# Side-chain substitutions in a minibinder against a cupin domain

The target is an (S)-ureidoglycine aminohydrolase cupin domain-containing protein from Actinomycetes, and the starting design is a helical minibinder of 76 residues. All structures and binding outcomes described here are computed predictions, not measurements.

Target sequence: MNVIHNVAEITWPEPAEIAADRVTSGSPTASTLTLHSTKAAEFGLWYSTPGAFTTNHEGYEEYFHVIEGEGELVRDDGSRIPLIAGTTVYLEAGWRGRWVIRKTIIKSYTTVVGV

Starting design: DKELELKKVLEFTAKQDPEFYEALMNIKNPKLKKKAFDMLIELYRKYGGDVQAMQFRADFRVLRQKIMQEIEEDQQ

In silico complex, binder last:
Amino acid sequence: MNVIHNVAEITWPEPAEIAADRVTSGSPTASTLTLHSTKAAEFGLWYSTPGAFTTNHEGYEEYFHVIEGEGELVRDDGSRIPLIAGTTVYLEAGWRGRWVIRKTIIKSYTTVVGV
Amino acid sequence: DKELELKKVLEFTAKQDPEFYEALMNIKNPKLKKKAFDMLIELYRKYGGDVQAMQFRADFRVLRQKIMQEIEEDQQ
């Protein structure tokens, strides 16, 4: 399926806990719905419930748009990127930091490898 | 359990990338087929079986490119 008209239409795959070695706070769970995948790219939807966890974009870049929720991305140097509905973010390959989620975030994303 | 892990990662592969799955199943060189399956199992284990993780999915696409290239080279 490659068309979703609103968040209520999303049929999320079975959610999973964020891996414990990544979690720095709470008990966040996440789900990813792939809309389309190519050799290099994946287009989809993702959510995570509240909590904090690390991320490392080794070997891939990401472009995402926040549909709903509230939180921030925090870089290793402590700088922060606020996340609210409407926020659009590009993260280059090699980006490292953590998610801090206060209200369940739903994002639309594209990831690209080979960059 | 290596057998179960292989089953799980192949189920993901069949859904996510049917063309790659068909290429994997049609490998005629048994050494290459074992190598490809072992690499998929290793990737699955690296992320604790979490096929929803963005890092797993990114690495999966990279691994697909490598395996497909080896299949091509083996056919020459």

The binder lays its fourth helix across the target's strands. From this helix, Met54 rests against target Thr32, Trp46, Tyr60 and Tyr109, while Gln55 and Ala58 meet target Tyr60. Binder Arg57 and Arg61 both form salt bridges with target Glu42. Farther along, Val62 touches target Val113, and Gln65 hydrogen-bonds to the backbone of target Lys39. Outside this helix, binder Gln52 bonds to target Thr32, and binder Gln16 reaches target Thr34 and Glu42.

Each design is made from, and compared with, the best one so far, called the reference. Initially this is the starting design.

## 1. Q52N

Q52N improves predicted affinity over the reference. In the loop before helix 4, the shorter asparagine keeps glutamine's hydrogen bonds to target Thr32, adds bonding to that residue and to the backbone of target Ala30, and touches target Ser31. Nearby, binder Asp50 pairs with target Arg22, and binder Gln55 reaches target Thr55 and Asn56. The shorter amide may let the loop settle closer. This design becomes the reference.

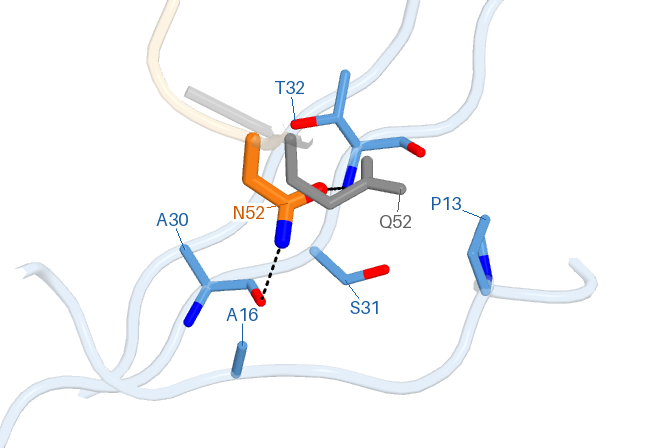
Q52N beside target Ala30, Ser31 and Thr32, with the old side chain in gray, the new one in orange and target residues in blue. In every panel, a dashed line is a polar contact in that particular model; the discussion ignores those that don't recur across predictions.

## 2. R61K

There is reason to expect that R61K makes binding neither stronger nor weaker. Lysine gives up arginine's salt bridge with target Glu42 and hydrogen bond to Thr111, but bonds to target Ser37 and the backbones of Thr38 and Ala41. The exchange appears even, and Arg61 stays.

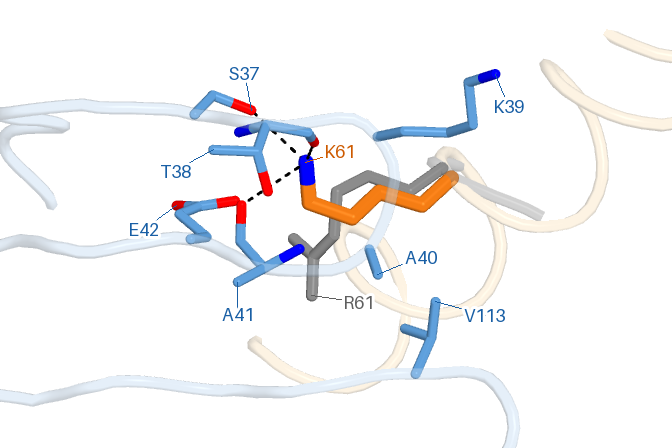
R61K with target Ser37, Thr38, Ala41 and Glu42.

## 3. Q55E

Relative to the reference, Q55E is predicted to favor complex formation. Like glutamine, glutamate bonds to target Thr55 and lies against Tyr60. It also bonds to the backbone of target Asn56 and forms a salt bridge with target Arg22. Adding a complementary charge with little change of shape plausibly explains the gain. Q55E is carried forward with Q52N.

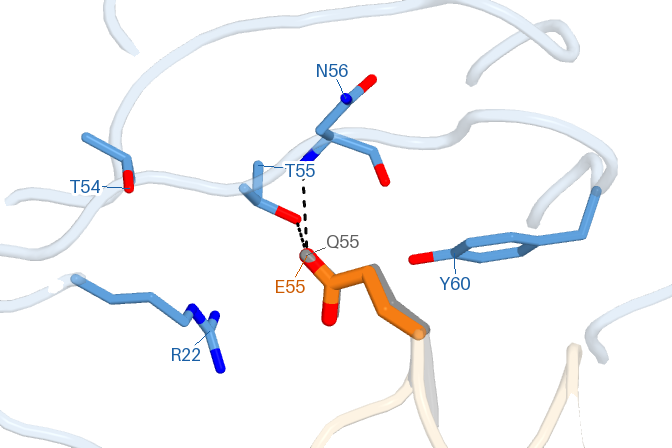
Q55E with target Arg22, Thr55, Asn56 and Tyr60.

## 4. A53V and R57S

The design with A53V and R57S is predicted to perform worse than the reference. Loop position 53 only grazes the target with either residue. Ser57 can hydrogen-bond to target Glu42, but loses arginine's salt bridge there and its bond to target Thr34. The binder shifts, and its Gln16 disengages. The lost charge is a likely cause, although the two substitutions are not tested separately. Neither is kept.

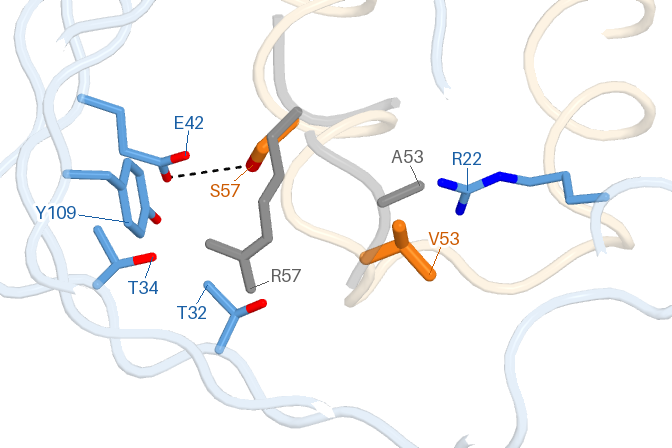
A53V and R57S with target Arg22, Thr32, Thr34 and Glu42.

## 5. M54H and E55L

Together, M54H and E55L likely disfavor complex formation, as modelled. Histidine keeps methionine's contacts with target Trp46 and Tyr109 and bonds to target Lys107, but leaves Tyr60 as the binder shifts. Leucine cannot make glutamate's salt bridge with target Arg22 or its hydrogen bonds. Either substitution could be responsible, and both are dropped.

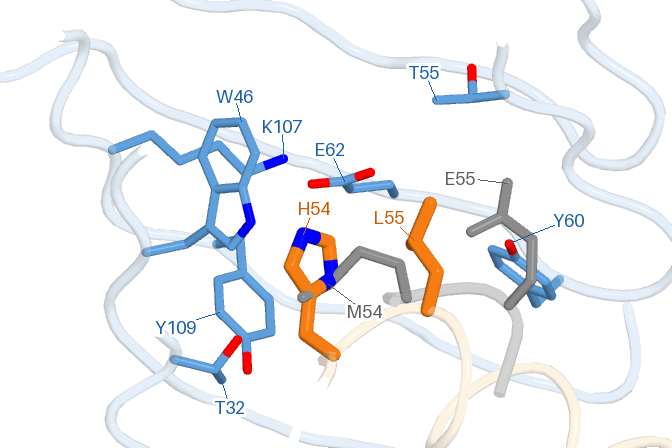
M54H and E55L with target Trp46, Thr55, Tyr60, Lys107 and Tyr109.

## 6. Q65V

Variant Q65V shows no appreciable change in computed affinity. Valine still touches target Lys39 but loses glutamine's hydrogen bond to its backbone, suggesting that this bond at the edge of the interface adds little. Gln65 stays.

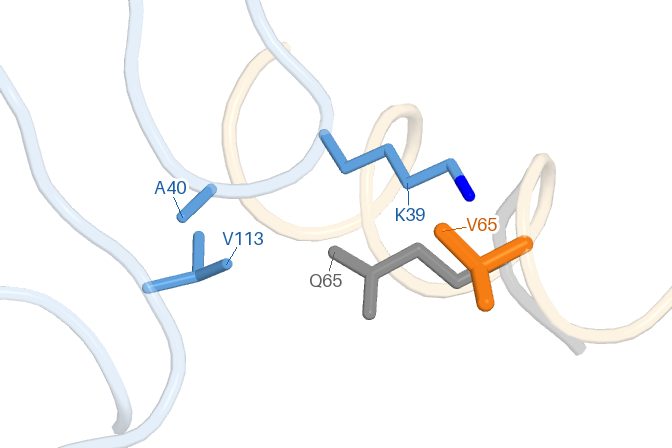
Q65V with target Lys39, Ala40 and Val113.

## 7. E55T and A58Y

With E55T and A58Y, predicted affinity declines steeply from the reference. The binder cannot be placed reliably, so its new contacts are unknown. Threonine removes the charge that pairs with target Arg22, and tyrosine may be too bulky where alanine sits against target Tyr60. Their effects cannot be separated, and neither is kept.

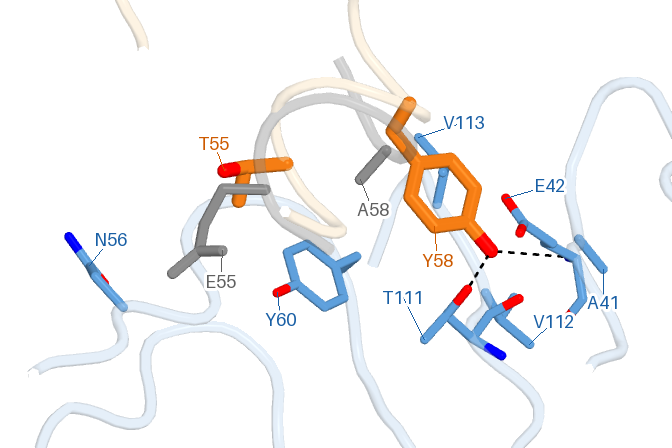
E55T and A58Y with target Asn56, Tyr60, Thr111 and Val113.

## 8. M54G

M54G can be expected to make binding weaker. Glycine makes a backbone hydrogen bond to target Thr32 but has no side chain to fill the space against target Trp46, Tyr60 and Tyr109, and the binder shifts. The lost packing probably matters, and glycine's flexibility may also loosen helix 4. Met54 stays.

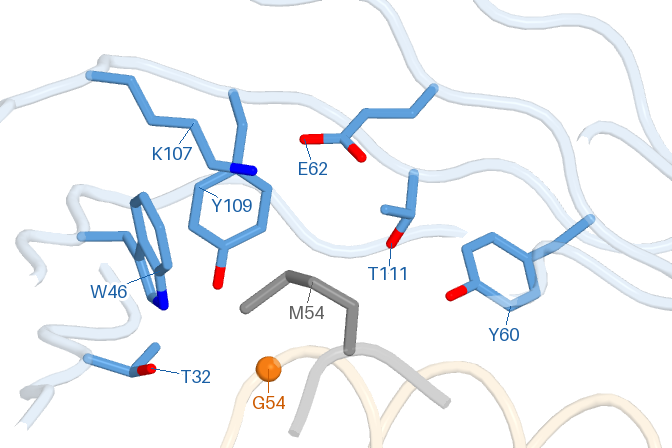
M54G with target Thr32, Trp46, Tyr60 and Tyr109.

## 9. M54D

Relative to the reference, M54D is predicted to disfavor complex formation strongly. No trustworthy arrangement of the complex emerges. Burying a short, charged side chain among the target's aromatic rings would cost hydration without replacing methionine's packing, which may explain the result. The reference is unchanged.

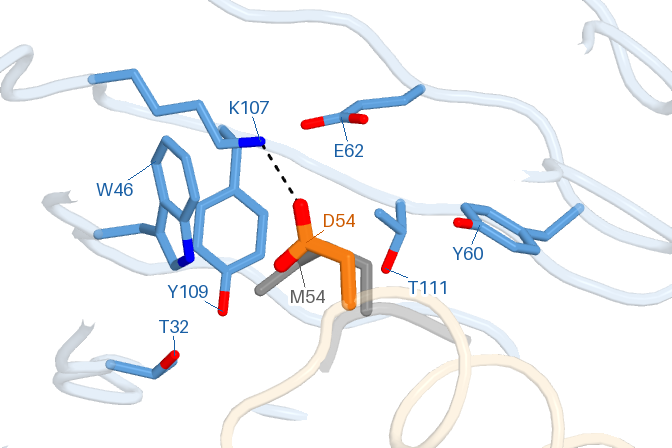
M54D with target Trp46, Tyr60, Glu62 and Tyr109.

## 10. Q65M

The Q65M design performs on par with the reference in the predictions. Like valine, methionine touches target Lys39 without glutamine's hydrogen bond, again suggesting a tolerant position. Gln65 stays.

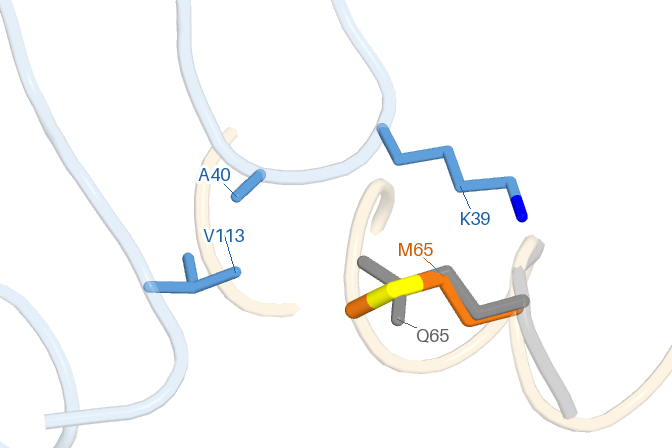
Q65M with target Lys39, Ala40 and Val113.

## 11. M54F and A58R

M54F with A58R likely disfavors complex formation, by a large computed margin. The binder's placement is too uncertain for contacts to be read. Both substitutions add bulk where the reference meets target Tyr60, so crowding is plausible, but this design cannot apportion the blame. Neither is kept.

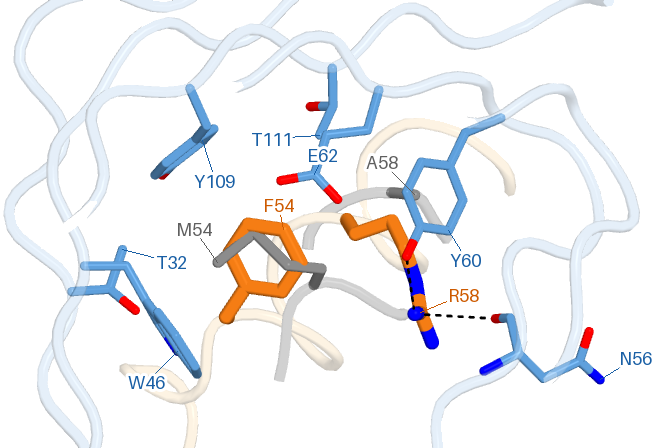
M54F and A58R with target Trp46, Tyr60, Tyr109 and Thr111.

## 12. D50F

Variant D50F shows a gain in predicted affinity. This loop residue trades a salt bridge with target Arg22 and a hydrogen bond to the Ala19 backbone for nonpolar contact with target Ala16. The binder also shifts: its Gln16 lets go, its Glu19 pairs with target Lys39, its Met54 backbone bonds to target Thr32, and its Arg61 meets target Val113. The gain may owe as much to this repositioning as to the ring itself. This design becomes the reference.

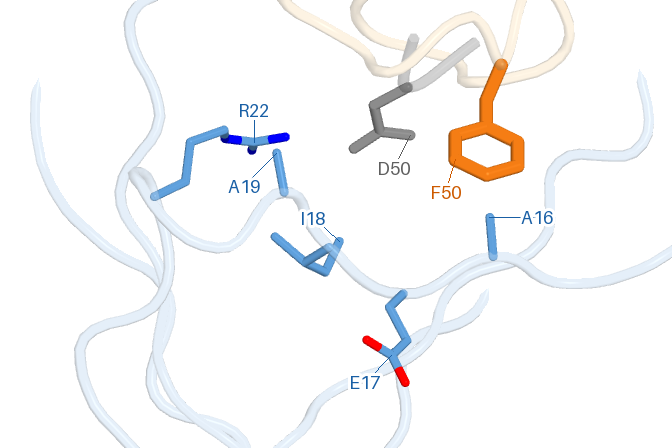
D50F with target Ala16, Ala19 and Arg22.

## 13. F50D and R57K

F50D with R57K improves predicted affinity over the reference. The restored Asp50 only brushes target Ala16. Lys57 keeps arginine's salt bridge with target Glu42 and adds a hydrogen bond to target Thr34, while binder Tyr47 comes against target Arg22. This sequence differs from design 3 only by R57K and outranks the design that displaced it, which points to lysine as the useful change. It becomes the reference.

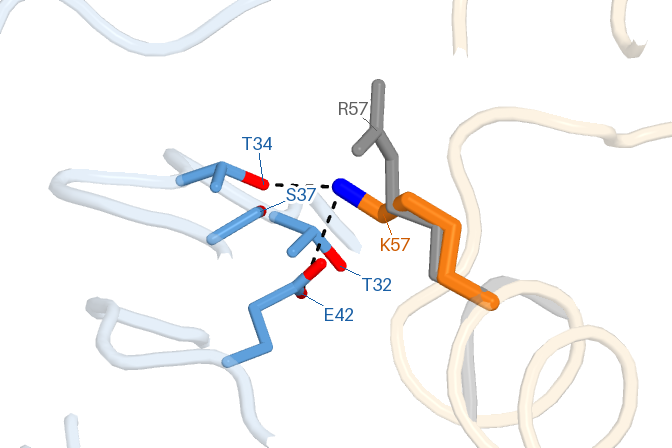
R57K with target Thr32, Thr34, Ser37 and Glu42.

## 14. N52Q

There is reason to expect that N52Q leaves binding about as strong as before. In the present arrangement, either amide makes only glancing contact with target Thr32. Asparagine's advantage in design 1 therefore seems to depend on how the loop sits. Asn52 stays.

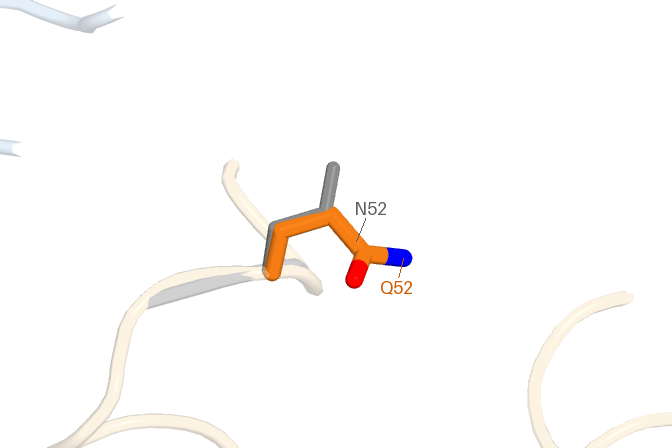
N52Q, with no target residue near enough to be drawn.

## 15. V62I

Relative to the reference, V62I is predicted to disfavor complex formation severely. Isoleucine touches the same target residues as valine, Gly59, Tyr60 and Val113, so local contacts do not explain the loss. However, binder Met54 loses its packing against target Thr32, Trp46 and Lys107, suggesting that the extra carbon disturbs the seating of helix 4. Val62 stays.

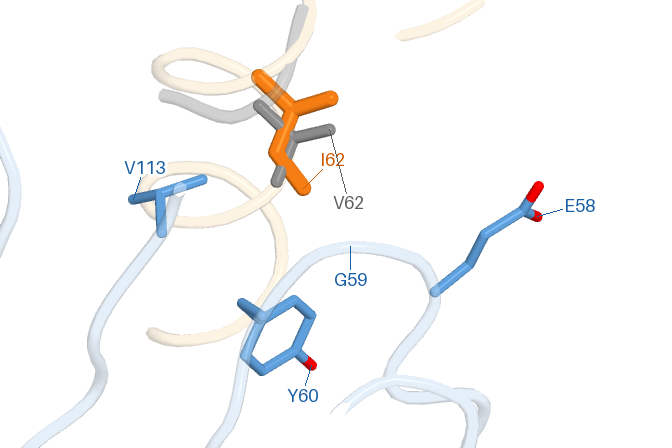
V62I with target Gly59, Tyr60 and Val113.

## 16. Y47F

The Y47F design is modelled as performing on par with the reference. Either ring reaches from helix 3 to lie against target Arg22, so the hydroxyl appears dispensable. Tyr47 stays.

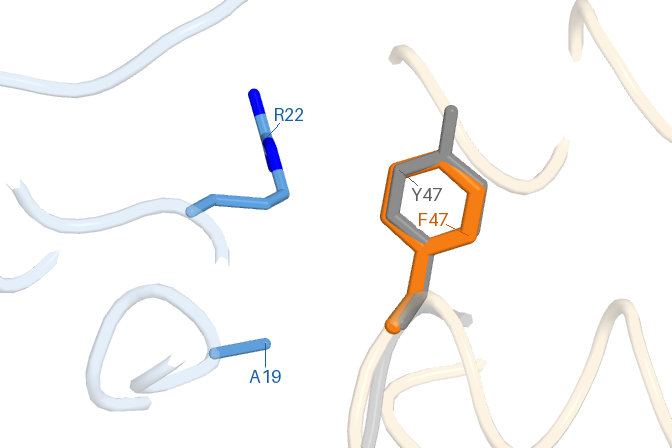
Y47F with target Ala19 and Arg22.

## 17. V62L

V62L likely disfavors complex formation, and the predicted loss is large. Leucine keeps valine's contacts with target Gly59 and Val113 but loses Tyr60. Along the helix, Met54 leaves target Trp46, Lys57 loses its salt bridge with target Glu42, and Ala58 leaves target Thr111. As with isoleucine, a slightly larger side chain seems to unsettle distant contacts. Val62 stays.

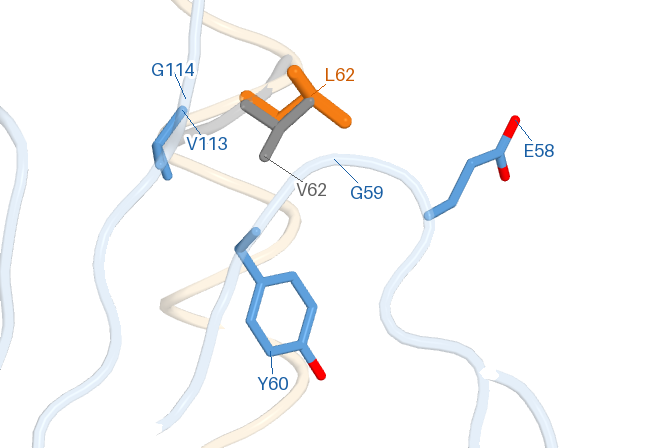
V62L with target Gly59, Tyr60, Val113 and Gly114.

## 18. M54F

Variant M54F shows a loss in computed affinity. Phenylalanine keeps most of methionine's neighbors, including target Trp46 and Tyr109. Yet binder Lys57 loses its salt bridge with target Glu42, and binder Ala58 parts from target Thr111. The rigid ring may fit only at the expense of the rest of the helix. Met54 stays.

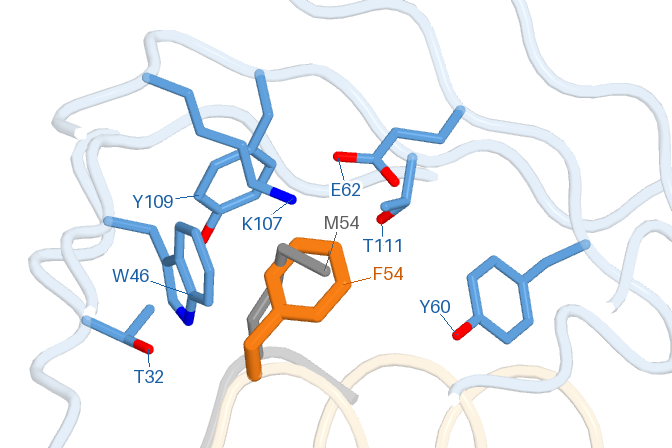
M54F with target Trp46, Glu62, Lys107, Tyr109 and Thr111.

## 19. D59M

With D59M, predicted affinity does not depart appreciably from the reference. Methionine lies against target Glu58 and Tyr60, which aspartate hardly reaches, but the added contact brings no evident benefit. Asp59 stays.

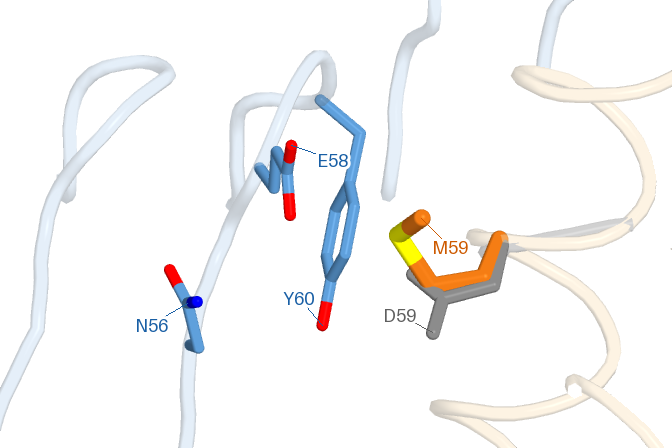
D59M with target Asn56, Glu58 and Tyr60.

## The best design

Design 13 is the best overall. It carries Q52N, Q55E and R57K, has a confidently modelled interface, and is predicted to bind far better than the starting design.

Final sequence: DKELELKKVLEFTAKQDPEFYEALMNIKNPKLKKKAFDMLIELYRKYGGDVNAMEFKADFRVLRQKIMQEIEEDQQ

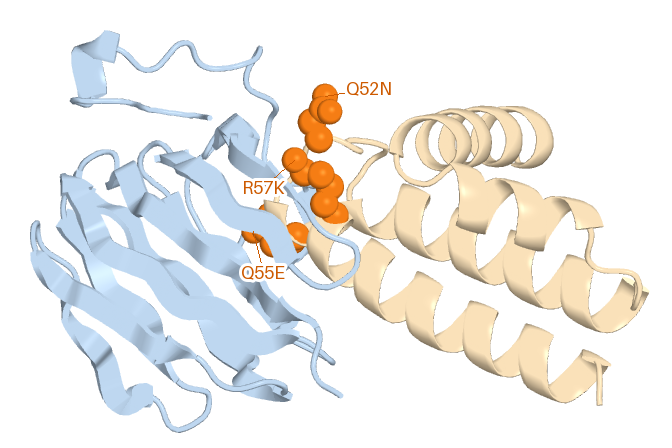
The whole complex, with the target in pale blue, the binder in pale orange and the side chains from Q52N, Q55E and R57K as orange spheres.

## What this target wants from a binder

The predictions favor a closely seated helix 4, with binder positions 54, 55, 57, 58, 61 and 62 carrying the interface. Position 54 does best with flexible, nonpolar methionine against target Trp46 and Tyr109. Glycine and phenylalanine fare worse there, and aspartate far worse. Position 62 favors valine, with even isoleucine and leucine heavily penalized. Alanine is the safest choice at 58, although larger residues appear there only alongside other substitutions.

Around this packing, the predictions favor complementary charges: glutamate at 55 for target Arg22, and lysine at 57 for target Glu42. Position 61 accepts arginine or lysine. Asparagine at 52 and phenylalanine at 50 each help in one context but are not required, while positions 47, 59 and 65 tolerate the substitutions tried. The changes to avoid are those that crowd the helix, empty or charge the site at 54, or remove the charges at 55 and 57.